# Designing a minibinder against a Kingella GIY-YIG nuclease family protein

Target, a GIY-YIG nuclease family protein from Kingella: MSNPTDIKTVKLIYPQIYAYRLPEMPDKNGWIKIGYTERKNADERIKEQTHTAAVRLNYDKLWAEPAKFRDSDEWFKDKQLHAYLRKIKHIQQAEDKSEWFYYNGNPEHAQRHFQDFIQRDYSQ

Starting binder: QPPYPQFVIEINRNDSLSDEEIDALYRRAYRALMRLRAENPGLGAMSDEELEAFFRRSFRRALAQ

Computed backbone of the complex, before any changes:
Amino acid sequence: MSNPTDIKTVKLIYPQIYAYRLPEMPDKNGWIKIGYTERKNADERIKEQTHTAAVRLNYDKLWAEPAKFRDSDEWFKDKQLHAYLRKIKHIQQAEDKSEWFYYNGNPEHAQRHFQDFIQRDYSQ
Amino acid sequence: QPPYPQFVIEINRNDSLSDEEIDALYRRAYRALMRLRAENPGLGAMSDEELEAFFRRSFRRALAQ
């Protein structure tokens, strides 16, 4: 039997890419988490990752920007951006499919790479 | 600054839809959108044309799924 036709979901999202570091964790020195959220405030998402019932970690949010290509109405999620970042010389991902990327002491490079990515016009 | 808003519409459907079924789904989705607008004052600053454009794109995307 086929299911009846109906609206399954109608919701409003705010797609954005956020980047933060964890200065209190020595294992994360030089690493930046580059994640995706659909929430209006990226800090709410970051706090879920850093403020659990047992653990509260101070984080340093570096930036949060719309996950939207510059010259179109298309939006994207983190997997497309992560695939792009993996191809950049000298950028290490912590493990396959990890959201942690090594930028050493130059976290501003991540925002520049993000800006390059949303400029989708690759003259092919 | 607030991020760029995006509407997400998902349809649970049979393999094909008549024009009448599509129109009925459009109206139901639009009513749900108007409730979301009322619940989110930031959308109130958006013009009716902007809101309708976002809605139409989201609905067309949902039909293509």

Every structure and binding outcome here is a computed prediction, not a measurement.

## The binder's strand and first helix

Design 1 swaps proline 5 to glutamate, isoleucine 9 to proline and leucine 36 to methionine. In short: much weaker predicted binding. No reliable complex emerges. Binder Ile9 lies against target Val10, and proline, lacking a backbone NH, plausibly distorts this pairing strand.

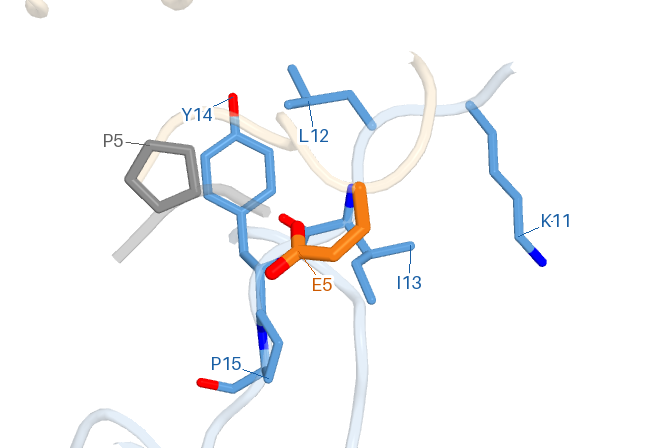
Proline 5 (gray) to glutamate (orange), overlaid on the earlier pose, with target Lys11 through Pro15 (blue). Dashes in these pictures mark polar contacts in a single prediction; the text counts only contacts that most of the models share.

Design 2 alters the starting binder through glutamine 6 to serine, isoleucine 11 to threonine and asparagine 12 to aspartate, and predicted affinity falls. Its placement is uncertain. Serine may be too short to cover target Trp75, and aspartate may repel target Asp6.

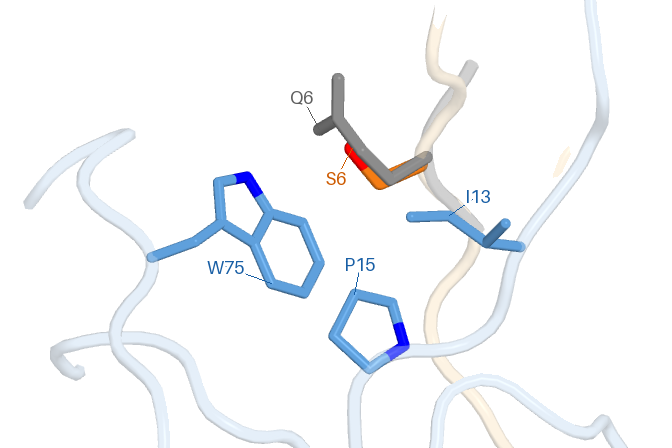
Glutamine 6 to serine, with target Ile13, Pro15 and Trp75.

With glutamine 6 to lysine and arginine 28 to glutamine, design 3 is expected to bind more avidly. Binder Lys6 keeps the backbone bond to target Ile13 and lies against Ile13, Pro15 and Trp75, losing the hydrogen bond to Trp75. Helix position 28 trades a salt bridge with target Asp6 for contact with Ile7. Neither swap is isolated; both enter the current lead.

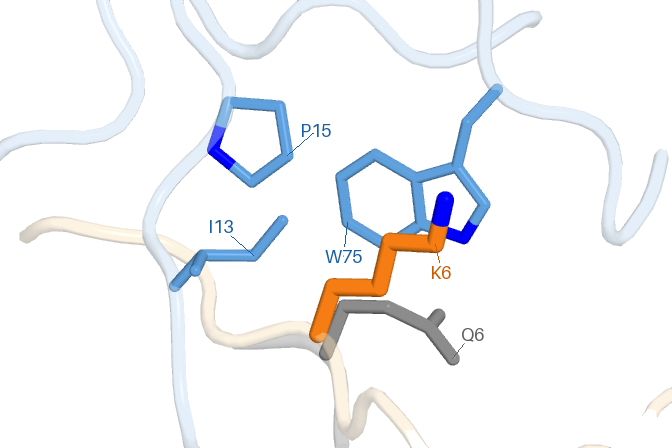
Glutamine 6 to lysine, with target Ile13, Pro15 and Trp75.

Design 4, leucine 36 to methionine, is computed against the current lead and comes out positive for binding. This helix residue still touches target Val10 and Lys11 and now reaches Leu12, suggesting that flexible methionine fits the hydrophobic patch better. The swap carries forward.

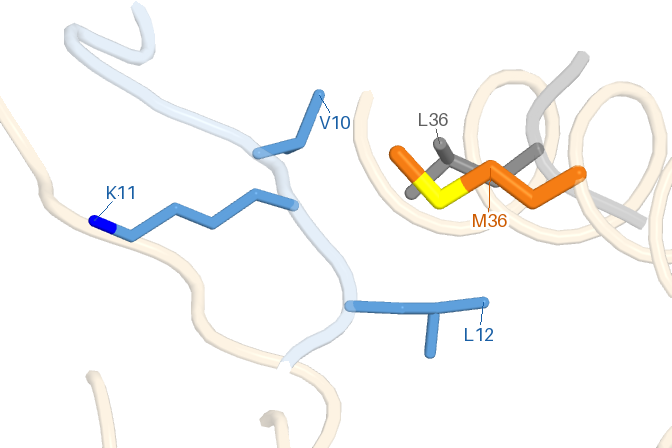
Leucine 36 to methionine, with target Val10, Lys11 and Leu12.

## The strand and its surroundings

The short version for design 5, phenylalanine 7 to tyrosine, asparagine 12 to glutamine and arginine 13 to methionine: much worse predicted binding. Binder Tyr7 loses target Val10, perhaps because its hydroxyl suits that nonpolar surface poorly. Binder Gln12 keeps only backbone pairing with target Asp6.

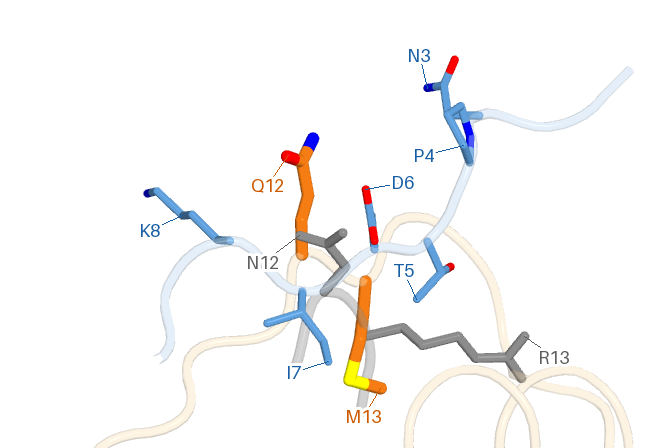
Asparagine 12 to glutamine and arginine 13 to methionine, with target Asn3 through Lys8.

Design 6 introduces lysine 6 to arginine and arginine 13 to glutamate, and modelled affinity drops. Binder Arg6 matches lysine's contacts, and loop position 13 has no lasting partner either way, so the contacts leave this unexplained.

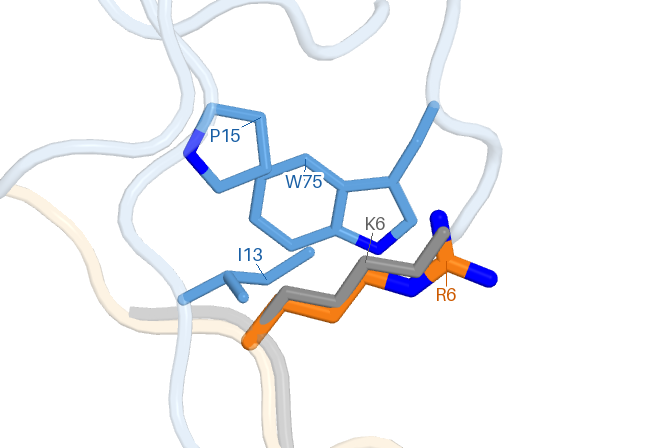
Lysine 6 to arginine, with target Ile13, Pro15 and Trp75.

With phenylalanine 7 to histidine and glutamate 10 to tyrosine, design 7 is predicted to bind far less avidly. It finds no dependable pose. Polar histidine may cover target Val10 and Leu12 poorly, while tyrosine may not reproduce glutamate's hydrogen bond to target Thr9.

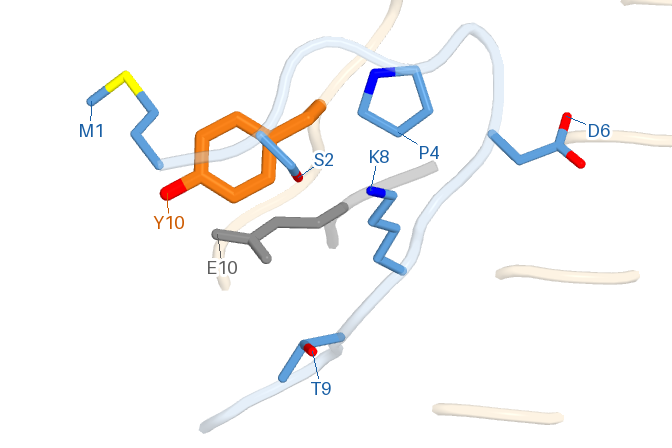
Glutamate 10 to tyrosine, with target Asp6, Lys8 and Thr9.

For design 8, tyrosine 4 to proline, asparagine 12 to arginine and phenylalanine 59 to isoleucine, the computed outcome is strongly negative. Binder Pro4 keeps target Pro66 but loses Lys68 and Trp75, and binder Arg12 makes only backbone contact. The strand also slips off target Val10. Binder position 59 has no regular target partner, so any effect there probably comes through the fold.

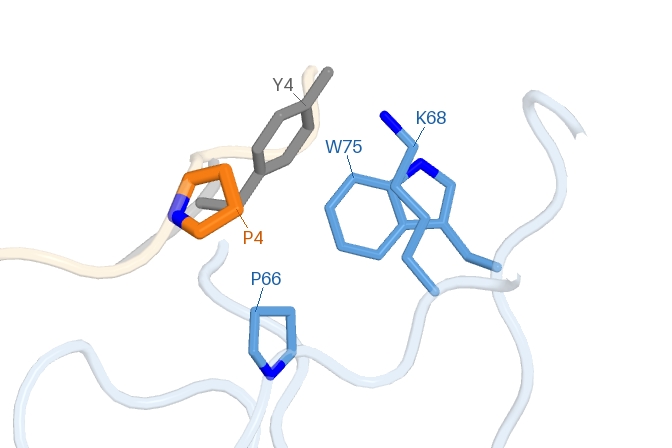
Tyrosine 4 to proline, with target Pro66, Lys68 and Trp75.

Design 9 swaps lysine 6 to tyrosine, leucine 17 to arginine and alanine 32 to leucine. In brief: worse predicted binding. Binder Tyr6 adds a hydrogen bond to the backbone of target Asp73, and binder Leu32 reaches target Ile7. However, binder Ile9 loses target Val10 and binder Arg61 loses its salt bridge to Asp73, so the added bulk may displace neighbours.

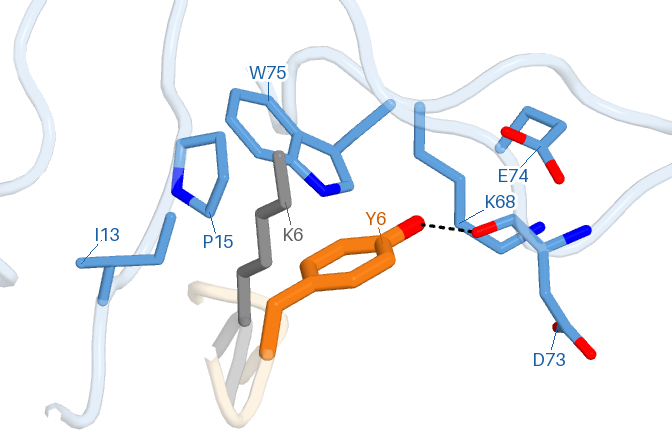
Lysine 6 to tyrosine, with target Ile13, Pro15, Asp73 and Trp75.

Through glutamate 10 to alanine and arginine 57 to tyrosine, design 10 sees its predicted affinity fall sharply. Backbone pairing survives, but strand position 10 loses its side-chain hydrogen bond to target Thr9, and helix position 57 its salt bridge with target Asp73. Either polar loss could matter.

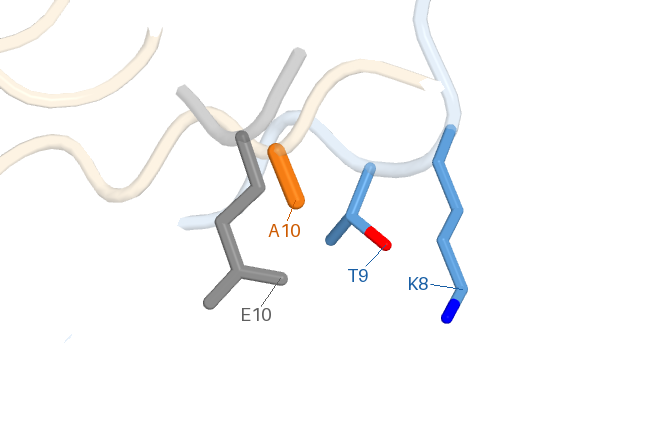
Glutamate 10 to alanine, with target Lys8 and Thr9.

With lysine 6 to methionine, isoleucine 9 to tryptophan and glutamine 28 to asparagine, design 11 is expected to bind much less tightly. Both strand positions keep their partners, but the binder's shorter Asn28 only grazes target Ile7, and binder Ala32 loses target Val10. Tryptophan may be wedging the helix away.

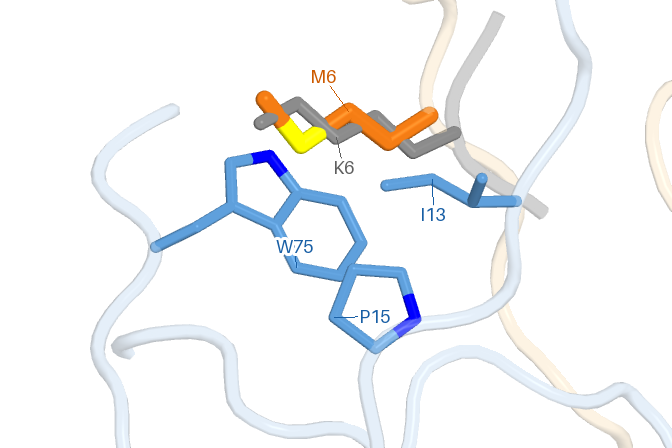
Lysine 6 to methionine, with target Ile13, Pro15 and Trp75.

Computed against the current lead, design 12, with proline 5 to methionine, phenylalanine 7 to leucine and asparagine 12 to arginine, improves binding. Binder Met5 and Phe54 join Leu7 around target Leu12, although position 7 gives up target Val10. Binder Arg12 forms a salt bridge with target Asp6, absent in design 8, so its value may depend on context. All three swaps carry forward, with individual contributions unresolved.

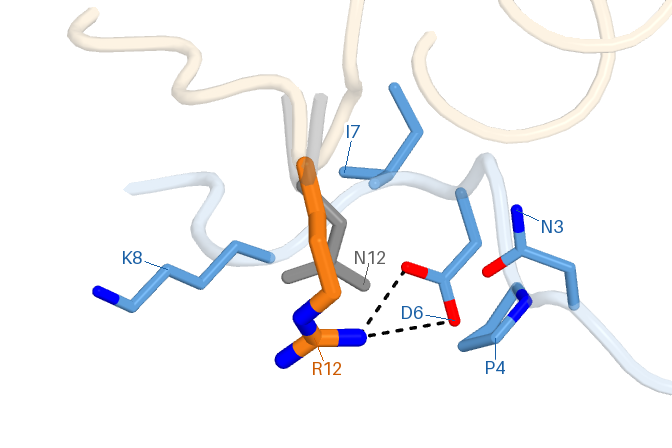
Asparagine 12 to arginine, with target Asp6, Ile7 and Lys8.

## The N-terminal loop and the helices

The short version for design 13, proline 3 to serine and tyrosine 4 to asparagine: little predicted change. Binder Tyr4 rests against target Tyr14 and Pro66, whereas asparagine only skims them. Position 3 remains peripheral, and the current lead stays.

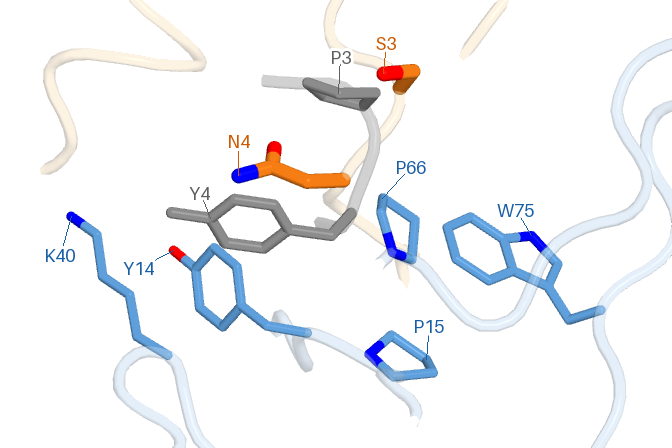
Tyrosine 4 to asparagine and proline 3 to serine, with target Tyr14, Pro66 and Trp75.

Design 14 modifies the current lead through tyrosine 4 to asparagine alone, and predicted affinity holds steady. Contact with target Tyr14 and Pro66 loosens again, suggesting that the ring contributes little.

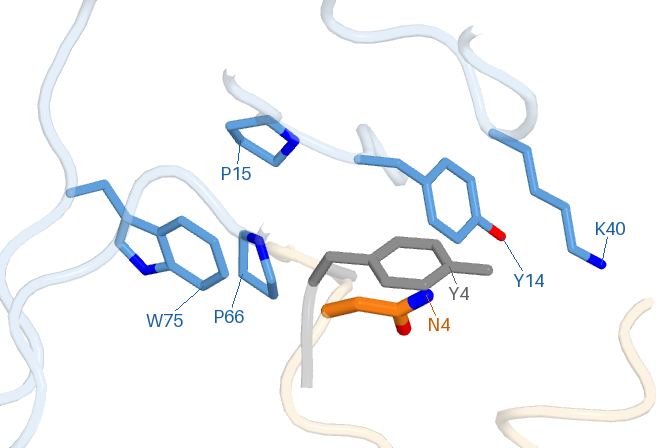
Tyrosine 4 to asparagine, with target Tyr14, Pro66 and Trp75.

With glutamine 1 to asparagine, asparagine 14 to proline and alanine 24 to arginine, design 15 is expected to bind much as before. None of these positions previously holds the target. Binder Arg24 now hydrogen-bonds to target Asn3 and Thr5, but binder Arg12 loses its salt bridge, possibly cancelling the gain.

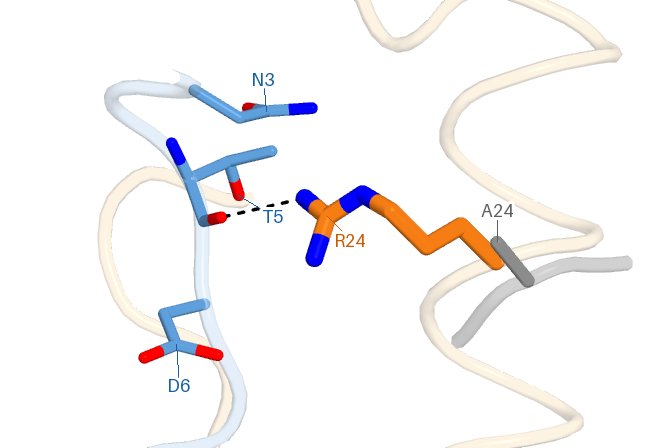
Alanine 24 to arginine, with target Asn3, Thr5 and Asp6.

For design 16, asparagine 14 to proline and alanine 24 to arginine, the computed outcome is flat. Binder Arg24 bonds to the backbone and side chain of target Thr5, while binder Tyr4 loses target Tyr14. Hydrogen bonds at this edge may barely outcompete water. Neither swap is kept.

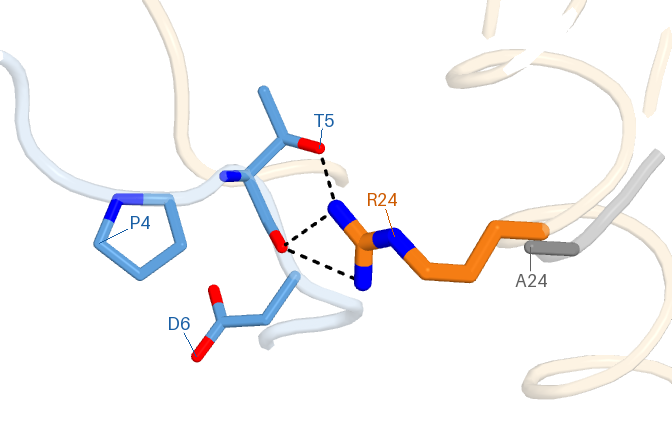
Alanine 24 to arginine, with target Pro4, Thr5 and Asp6.

Design 17 swaps tyrosine 4 to asparagine and glutamate 49 to alanine. In short: similar predicted binding. Binder Asn4 again only brushes the target, and helix position 49 has no consistent contact before or after.

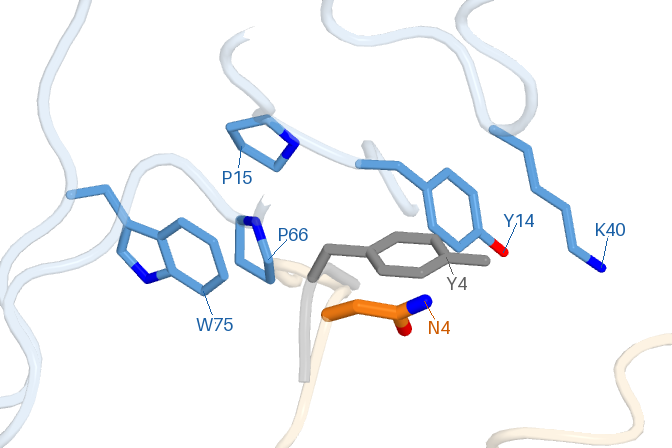
Tyrosine 4 to asparagine, with target Tyr14, Pro15 and Pro66.

Design 18 brings in tyrosine 4 to arginine and glutamine 28 to alanine, and modelled affinity stays about level. Packing fades against target Tyr14, Pro66 and Ile7, while binder Pro3 picks up target Lys68. Both swapped positions appear fairly tolerant, and the current lead stands.

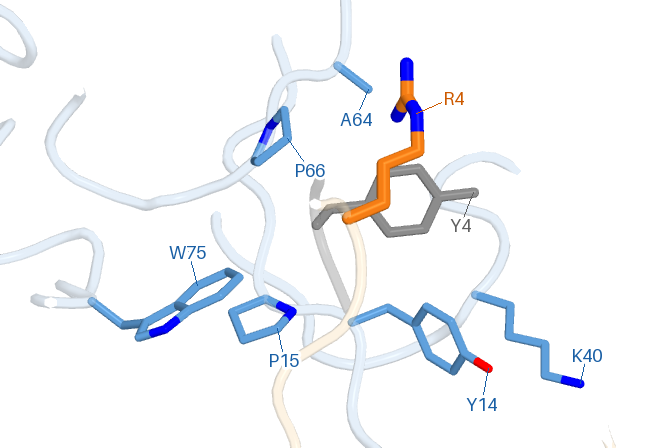
Tyrosine 4 to arginine, with target Tyr14, Ala64, Pro66 and Trp75.

With glutamate 10 to alanine and leucine 25 to tyrosine, design 19 is predicted to bind far more weakly. No trustworthy pose results. Alanine cannot make the side-chain bond to target Thr9, and tyrosine may crowd the spot where binder Leu25 meets target Thr5, Asp6 and Ile7.

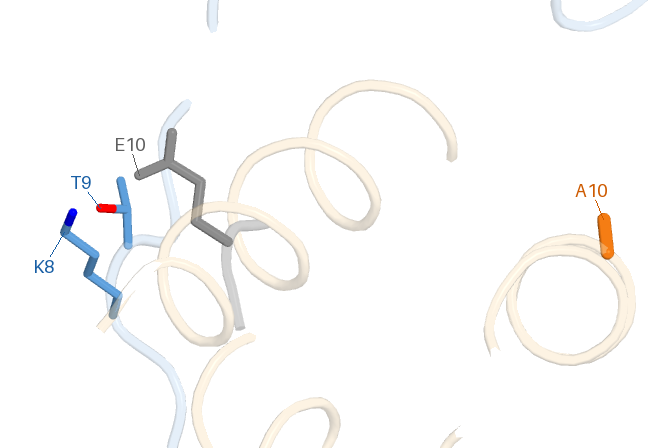
Glutamate 10 to alanine, overlaid on the earlier pose, with target Lys8 and Thr9.

## The whole interface

Design 12 is the best overall, predicted to bind far better than the start, with a confidently modelled interface. It carries the new residues Met5, Lys6, Leu7, Arg12, Gln28 and Met36.

Final binder: QPPYMKLVIEIRRNDSLSDEEIDALYRQAYRALMRMRAENPGLGAMSDEELEAFFRRSFRRALAQ

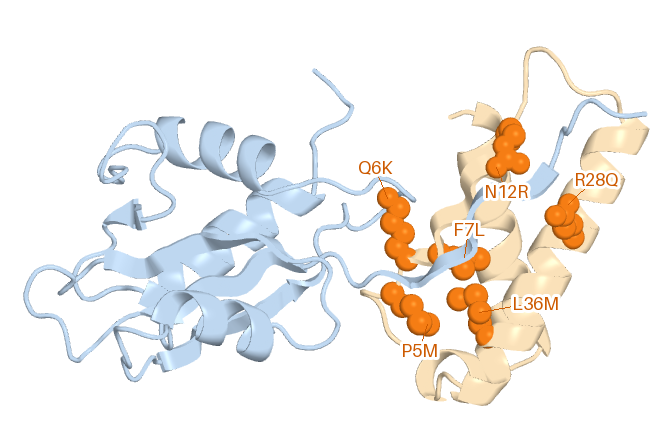
The final complex, with the target pale blue, the binder pale orange and side chains that differ from the start as orange spheres.

The predictions favor a binder strand whose positions 6, 8, 10 and 12 pair backbone to backbone with the target between Asp6 and Ile13. They also favor moderately sized nonpolar side chains over the target's hydrophobic face: binder Leu25 and Ala29 on target Ile7, binder Ala32 and Met36 on target Val10, and binder Met5, Leu7 and Met36 around target Leu12. Only Met36 shows a benefit in isolation.

Among polar residues, the favored design lays binder Lys6 across target Pro15 and Trp75, bonds binder Glu10 to target Thr9, and meets target acids with arginines, at position 12 for Asp6 and at 57 and 61 for Asp73. Binder positions 3, 4, 14 and 24 allow some variety.

The predictions argue against replacing binder Glu10, putting proline at 4 or 9, placing polar rings at 7, or adding bulk at 9, 25 or 32, though each warning is inferred from swaps made in combination.